# Substitutions in a minibinder against an ADF-H domain

The binder covers one helix of its target, an ADF-H domain-containing protein from Euteleostomi, along with the neighbouring strands, loops and N-terminal segment. All structures and binding effects here are computational predictions, with no experimental measurements behind them.

Target sequence: MSTLNVSSDFFSEGVIKVFNDMKKCKKAVLFCLSEDKKNIILEEGKEILVGDVGQTVDDPYTTFVKMLPDKDCRYALYDATYETKESKEEDLVFIFWAPESAPLKSKMIYASSKDAFKKKPTGIKHELQANCYEEIKDRCTLAEKLGGSAVISLEGKPL

Starting binder, 87 residues: ERFRRLRDLNEAGREVLRVMREFLDLLFRQHGDLFRRFRDRGSFEDVAQELTVDAYERSGGDFDAFLDLFAEKVERFLRRLRRFFRR

Computed backbone of the complex, before any changes:
């Protein structure tokens, strides 16, 4: 027994491409474990496009929260639009969704892969871990990470 | 002692210990009430380290086998704790 590959599972080529595209056209994306649990991959069908906001997606934050499964972990990249008294801001947020009902093996893999995942994308400004829907549904939870009490709105909704 | 030997191993041993620590941090955030009932987080960390060493040694160098073994050991430990404290 000479080597264990505990956190260096190869990220799929698609994950890197999605991150590069995130800056231009995506409001939110989810990532999950591949079926063999060796890779973090884009979760197909789990995205919000910038062009959809105000068209088919009325409230992108509520829509994003609804995409999160109650019994497994996910990573997400969310492009948060928020206001302070001084300015309107747009920052990329890394979200680790780790619900209490997720399998322990899943929690271990996601928890141990998190730092490696975060290092690949450039431009992540904030990080949030959420363990239950009550926590992440509350916009104040994310607002605290974005700028604390200085944040007065998230996605056009007053806090 | 066994934990110190794992920590002194090559890069693979250090990665296994990192996995344990990251997972323990998550568990503490999710189950802080269990830690408070112990009144000694250090004792919980010692148990987790022993479970990690046992799973690592039995994995035969296969990371997926390590994860399966460690998850099984942790789940049994948590079930025993819950019975003991009658949540």
């Amino acid at each position: 027994m000479s080597t264990l590959n505990v956190s260096s599972d190869f990220f799929s080529e698609g994950v890197i491409k999605v991150f590069n595209d995130m800056k231009k056209c995506k409001k939110a994306v989810l990532f999950c474990l591949s079926e063999d649990k060796k890779n973090i991959i884009l979760e197909e069908g789990k995205e919000i496009l910038v062009g959809d906001v105000g068209q088919t997606v009325d409230d992108p934050y509520t829509t994003f929260v609804k995409m999160l499964p109650d019994k497994d972990c996910r990573y997400a990249l969310y492009d948060a639009t928020y206001e302070t008294k001084e300015s309107k801001e747009e920052d990329l947020v890394f979200i680790f969704w780790a619900p209490e009902s997720a399998p322990l093996k899943s929690k271990m893999i996601y928890a141990s892969s998190k730092d490696a995942f975060k290092k690949k994308p450039t431009g992540i400004k904030h990080e949030l871990q959420a363990n239950c829907y009550e926590e992440i549904k509350d916009r104040c939870t994310l607002a605290e990470k974005l700028g604390g009490s200085a944040v007065i709105s998230l996605e056009g909704k007053p806090l | 002692e066994r934990f110190r030997r794992l920590r002194d191993l090559n890069e693979a041993g250090r990665e296994v210990l990192r996995v344990m620590r990251e997972f323990l941090d998550l568990l503490f955030r999710q189950h802080g009430d269990l830690f408070r009932r112990f009144r000694d987080r250090g004792s919980f960390e010692d148990v987790a380290q022993e479970l990690t060493v046992d799973a690592y040694e039995r994995s035969g160098g296969d990371f997926d086998a390590f994860l399966d073994l460690f998850a099984e050991k942790v789940e049994r430990f948590l079930r025993r704790l819950r019975r003991f404290f009658r949540r």

The target helix presents L104, M108 and I109 among the lysines K105 and K107, followed by A111 and S112. The binder meets this surface mainly with its helices 1 and 3. Each step modifies the parent, meaning the best design so far.

## Step 1: R29D

R29D is predicted to be favorable for binding the target. In helix 1, the arginine lies against target Q129 and hydrogen bonds to it. The shorter aspartate bonds to both Q129 and N131, plausibly because a carboxylate is a good acceptor for their amide groups. Binder Q30 also gains a bond to N131, and binder L26 gains contact with target F96 and A111. R29D is carried forward.

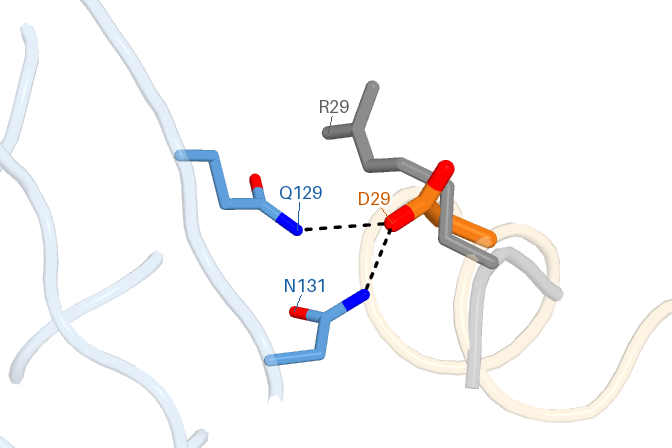
R29D beside target Q129 and N131, with the old side chain gray, the new one orange and target residues blue. Throughout, dashed lines are the polar contacts of just the one model drawn; some don't hold up in repeat predictions, and the text doesn't count them.

## Step 2: R18H and F23I

For R18H with F23I, both in helix 1, the prediction is a setback. R18 hydrogen bonds to the backbone of target S112, whereas H18 holds no stable contact here. F23 spans target L104, K107 and M108, but the smaller isoleucine reaches only M108. Binder A71 also loses target K105. Either substitution could be responsible, and the parent stays.

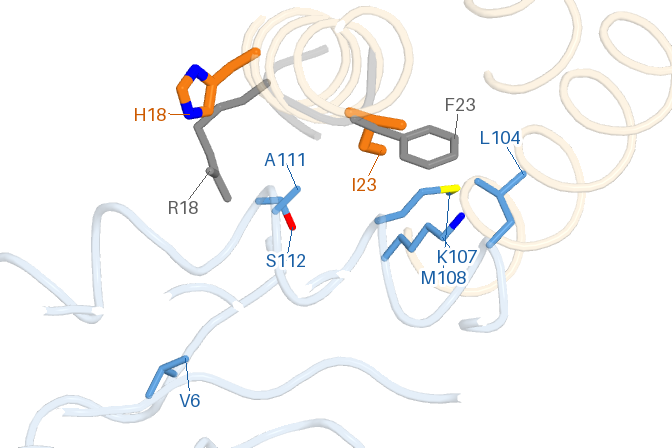
F23I and R18H with target V6, L104, K107, M108, A111 and S112.

## Step 3: F23N and E75F

When F23N in helix 1 and E75F in helix 3 enter the parent, predicted binding declines sharply. The parent's F23 covers target L104, K107 and M108, and its E75 touches L104. The variant cannot be placed reliably on the target, so its contacts are unknown. A polar amide probably suits this hydrophobic patch poorly, although the bulk of F75 may also matter. Both are dropped.

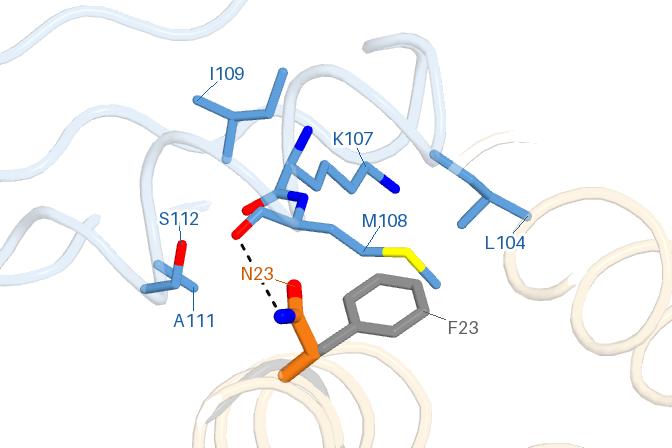
F23N near target L104, K107, M108, I109, A111 and S112.

## Step 4: R18H and F63M

The predicted affinity with R18H and F63M exceeds that of the parent. This time H18 preserves the arginine's contact with target S112, including the backbone hydrogen bond. In helix 3, F63 rests against target T3 and L4, while methionine touches only L4. A flexible side chain may fit the N-terminal segment more easily, but the contacts show no clear gain and neither substitution is isolated. Both join the parent.

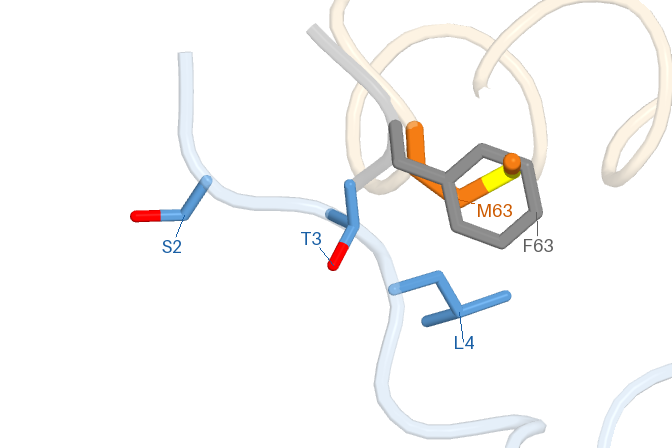
F63M beside target S2, T3 and L4.

## Step 5: V19I and E22S

V19I with E22S, both in helix 1, has no appreciable predicted effect. Isoleucine keeps the valine's contacts with target M108 and S112 and adds V6. Serine stays against target A111 and S112 while removing a negative charge close to target D115. Both changes look chemically reasonable, so the contacts do not explain the lack of gain. The parent is unchanged.

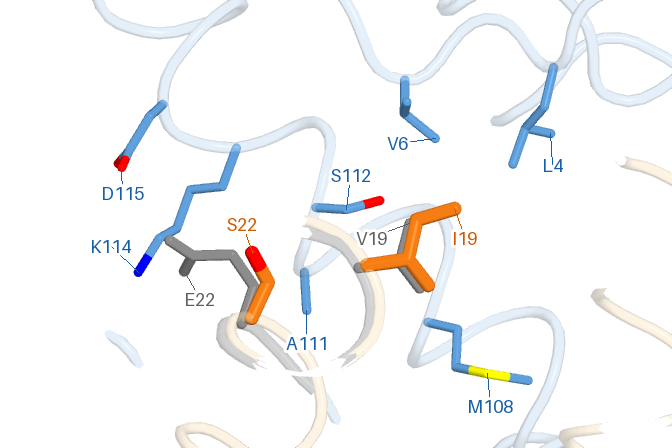
E22S and V19I with target V6, M108, A111, S112 and D115.

## Step 6: V19I

V19I alone is computed to be a neutral change. Isoleucine meets target M108 and S112 just as valine does, which suggests that the site has room for another methylene but gains little from it here. The parent keeps V19.

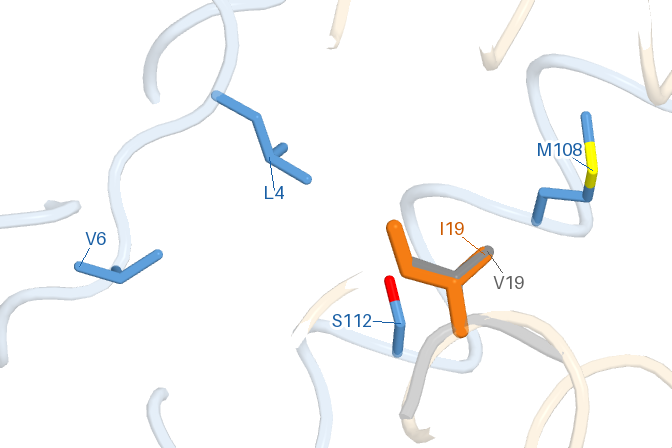
V19I among target L4, V6, M108 and S112.

## Step 7: F23I and R41V

With F23I and R41V in the parent, modelled binding falls steeply. Binder position 41, in helix 2, has no lasting target contact as either residue. I23 again holds target M108 but gives up L104 and K107. Binder H18 loses its packing against target S112, and binder L26 loses F96 and A98, although binder Q30 gains contact with K107. Helix 1 seems to sit less snugly, and an indirect effect of R41V remains possible. Neither is kept.

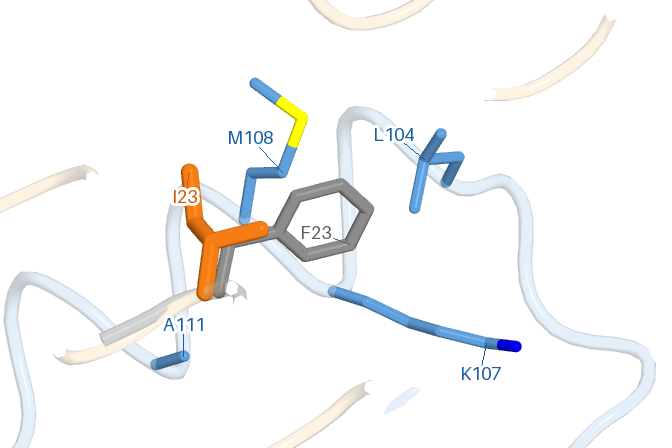
F23I facing target L104, K107, M108 and A111.

## Step 8: V19I and F23I

The expected affinity with V19I and F23I trails the parent's by a wide margin. I19 retains target S112 but loses M108, and I23 retains only M108. Binder H18 no longer packs against target S112, nor binder L67 against K105. Because V19I alone is neutral, the likely cause is F23I in this background, perhaps aggravated by placing two branched side chains one turn apart. The parent stands.

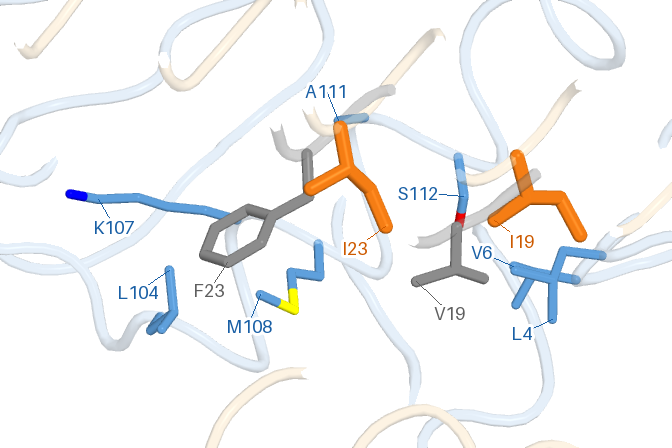
F23I and V19I with target V6, L104, K107, M108 and S112.

## Step 9: E15L

E15L makes essentially no difference to predicted binding. Glutamate and leucine at this helix 1 position both touch target V6. Leucine is the more natural partner for a valine, but the contact may be too peripheral to count for much. E15 stays.

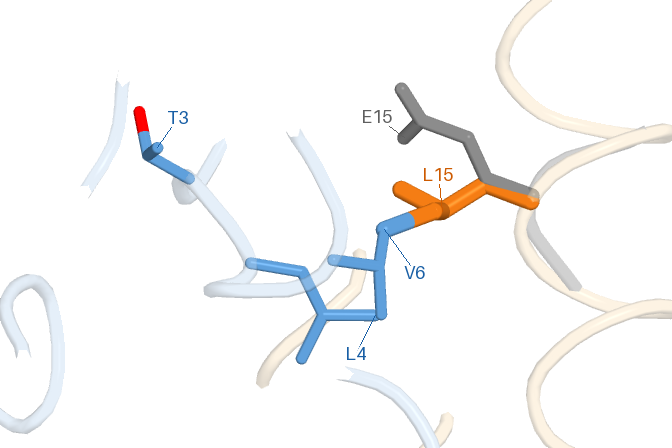
E15L beside target T3, L4 and V6.

## Step 10: L26E and D29N

L26E with D29N amounts to a large predicted setback. In the parent's helix 1, L26 nestles against target F96, A98 and K107, and D29 bonds to Q129 and N131. The variant yields no trustworthy bound arrangement. Burying a carboxylate in the leucine's largely nonpolar site is a plausible cause, though the loss of charge at 29 cannot be separated from it. Both are discarded.

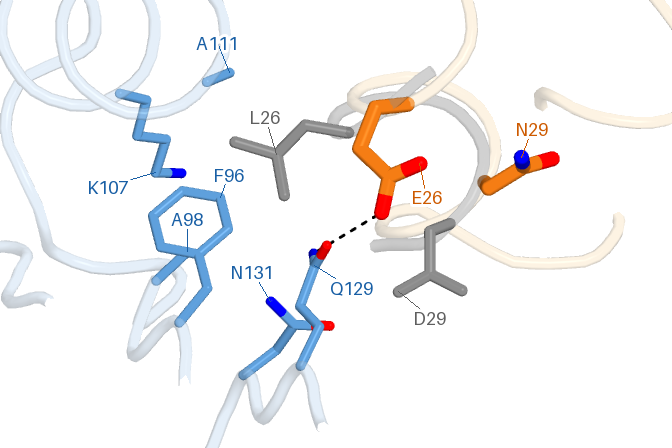
L26E and D29N with target F96, A98, K107, A111, Q129 and N131.

## Step 11: E22I and D29S

When E22I and D29S are introduced, predicted binding declines. I22 keeps target A111 and S112 and removes the like charge near D115. S29 still bonds to target Q129, but now reaches N131 through its own backbone. Binder H18 lets go of target S112 and binder L26 loses A98, while binder Q30 gains contact with K107. A branched residue at 22 may disturb these neighbours, or serine may anchor less well than aspartate. The parent remains.

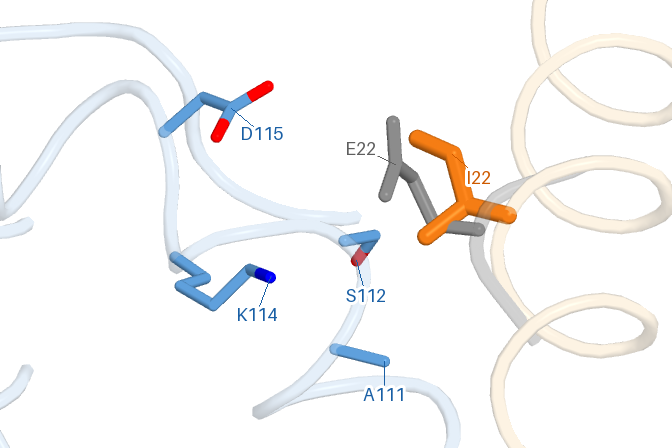
E22I near target A111, S112, K114 and D115.

## Step 12: E22S and F23I

The computed affinity with E22S and F23I exceeds the parent's. S22 keeps target A111 and S112 without a negative charge beside D115. I23 now reaches target L104, K107 and M108, as phenylalanine does, though binder V19 loses S112 and binder M63 loses L4.

Every earlier variant with I23 retains E22 and fares worse. A small, uncharged neighbour may let helix 1 settle so that isoleucine can span the patch. Since E22S gives no gain alongside V19I, the benefit appears to depend on the combination. Both are carried forward.

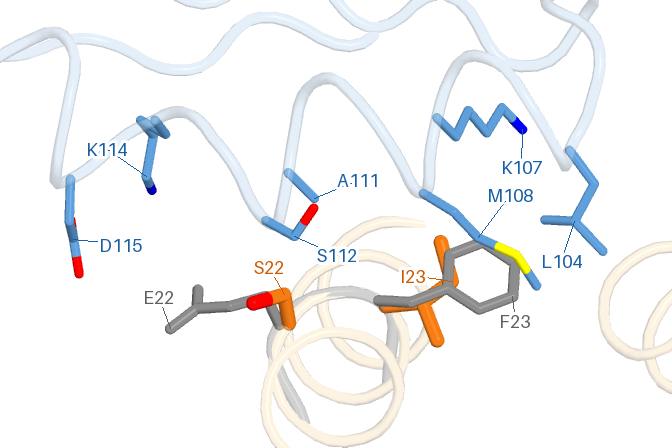
F23I and E22S with target L104, K107, M108, A111, S112 and D115.

## Step 13: E15L and V19I

E15L with V19I is favorable in the prediction. E15 only grazes target T3, and L15 has no persistent target contact. I19 touches target M108, as valine does. The new contact lies further along helix 1, between binder L27 and target L104. Each substitution is neutral alone in an earlier parent, and their own contacts do not explain this gain, which may reflect a small shift of the helix. Both enter the parent.

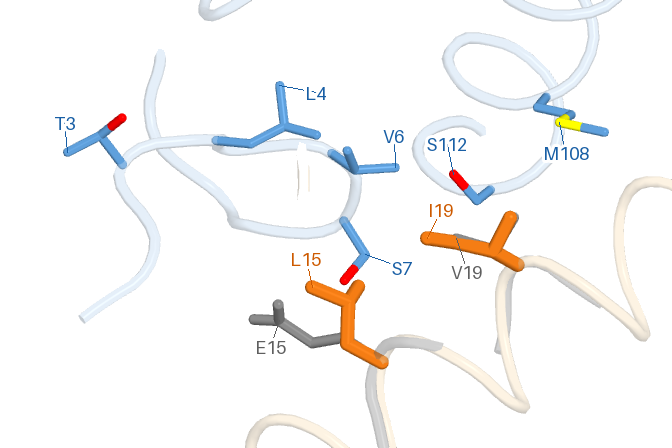
E15L and V19I with target T3, L4, V6, M108 and S112.

## Step 14: E75D

E75D comes out as a neutral change in predicted binding. At this helix 3 position, both acids merely brush target L104, so shortening the side chain presumably has little to disturb. E75 is retained.

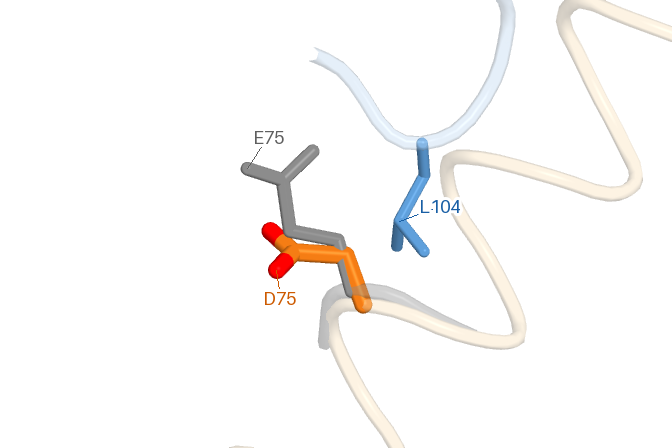
E75D near target L104.

## Step 15: Y56F and E75D

When Y56F and E75D are introduced, predicted binding holds steady. Y56, in helix 2, has no sustained target contact in this parent, and removing its hydroxyl creates none. Position 75 again only skims target L104. Both sites appear marginal to the interface, and the parent is kept.

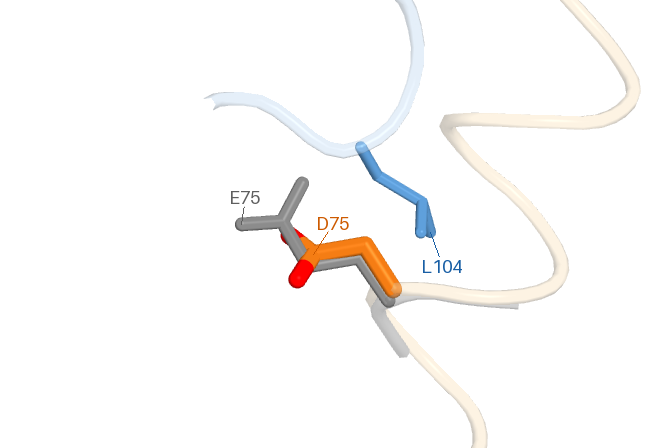
E75D alongside target L104.

## The resulting design

The best design comes from step 13 and carries E15L, R18H, V19I, E22S, F23I, R29D and F63M. It is predicted to bind far better than the starting design, with a confidently modelled interface.

Final binder: ERFRRLRDLNEAGRLVLHIMRSILDLLFDQHGDLFRRFRDRGSFEDVAQELTVDAYERSGGDMDAFLDLFAEKVERFLRRLRRFFRR

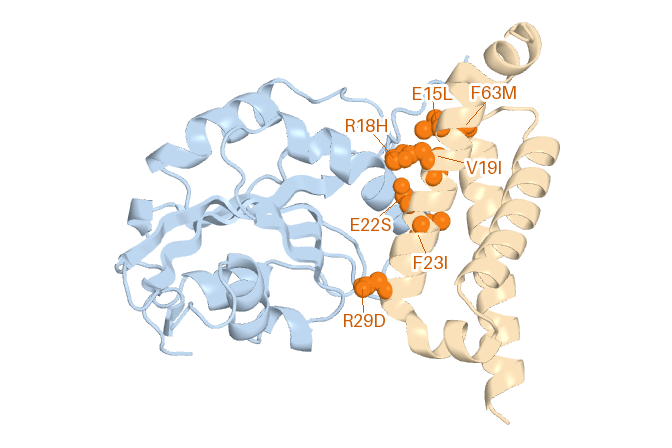
The whole final complex, with the target pale blue, the binder pale orange and side chains that differ from the start as orange spheres.

## What this target wants

The predictions favor a hydrophobic core over target L104 and M108, supplied by binder I19, I23, L27, L67, F70, A71 and V74. Binder L26 extends it to target F96 and A98, and binder M63 to L4. Position 23 works as phenylalanine, or as isoleucine when serine occupies position 22.

Around this core, the models favor polar partners. Binder D29 bonds to target Q129 and N131, and binder Q30 to K107, N131 and the A98 backbone. Binder H18 bonds to the backbone of target S112, while the small, uncharged S22 sits near D115. Binder D64 and D68 form salt bridges with target K38 and K105, although neither is varied here.

The predictions argue against polar or charged residues at binder positions 23 and 26, and against replacing D29, with the caveat that each such change comes paired with another. They also disfavor I23 beside E22. Conservative changes at 56 and 75 offer little, and substitutions along helix 1 are best judged together with their neighbours.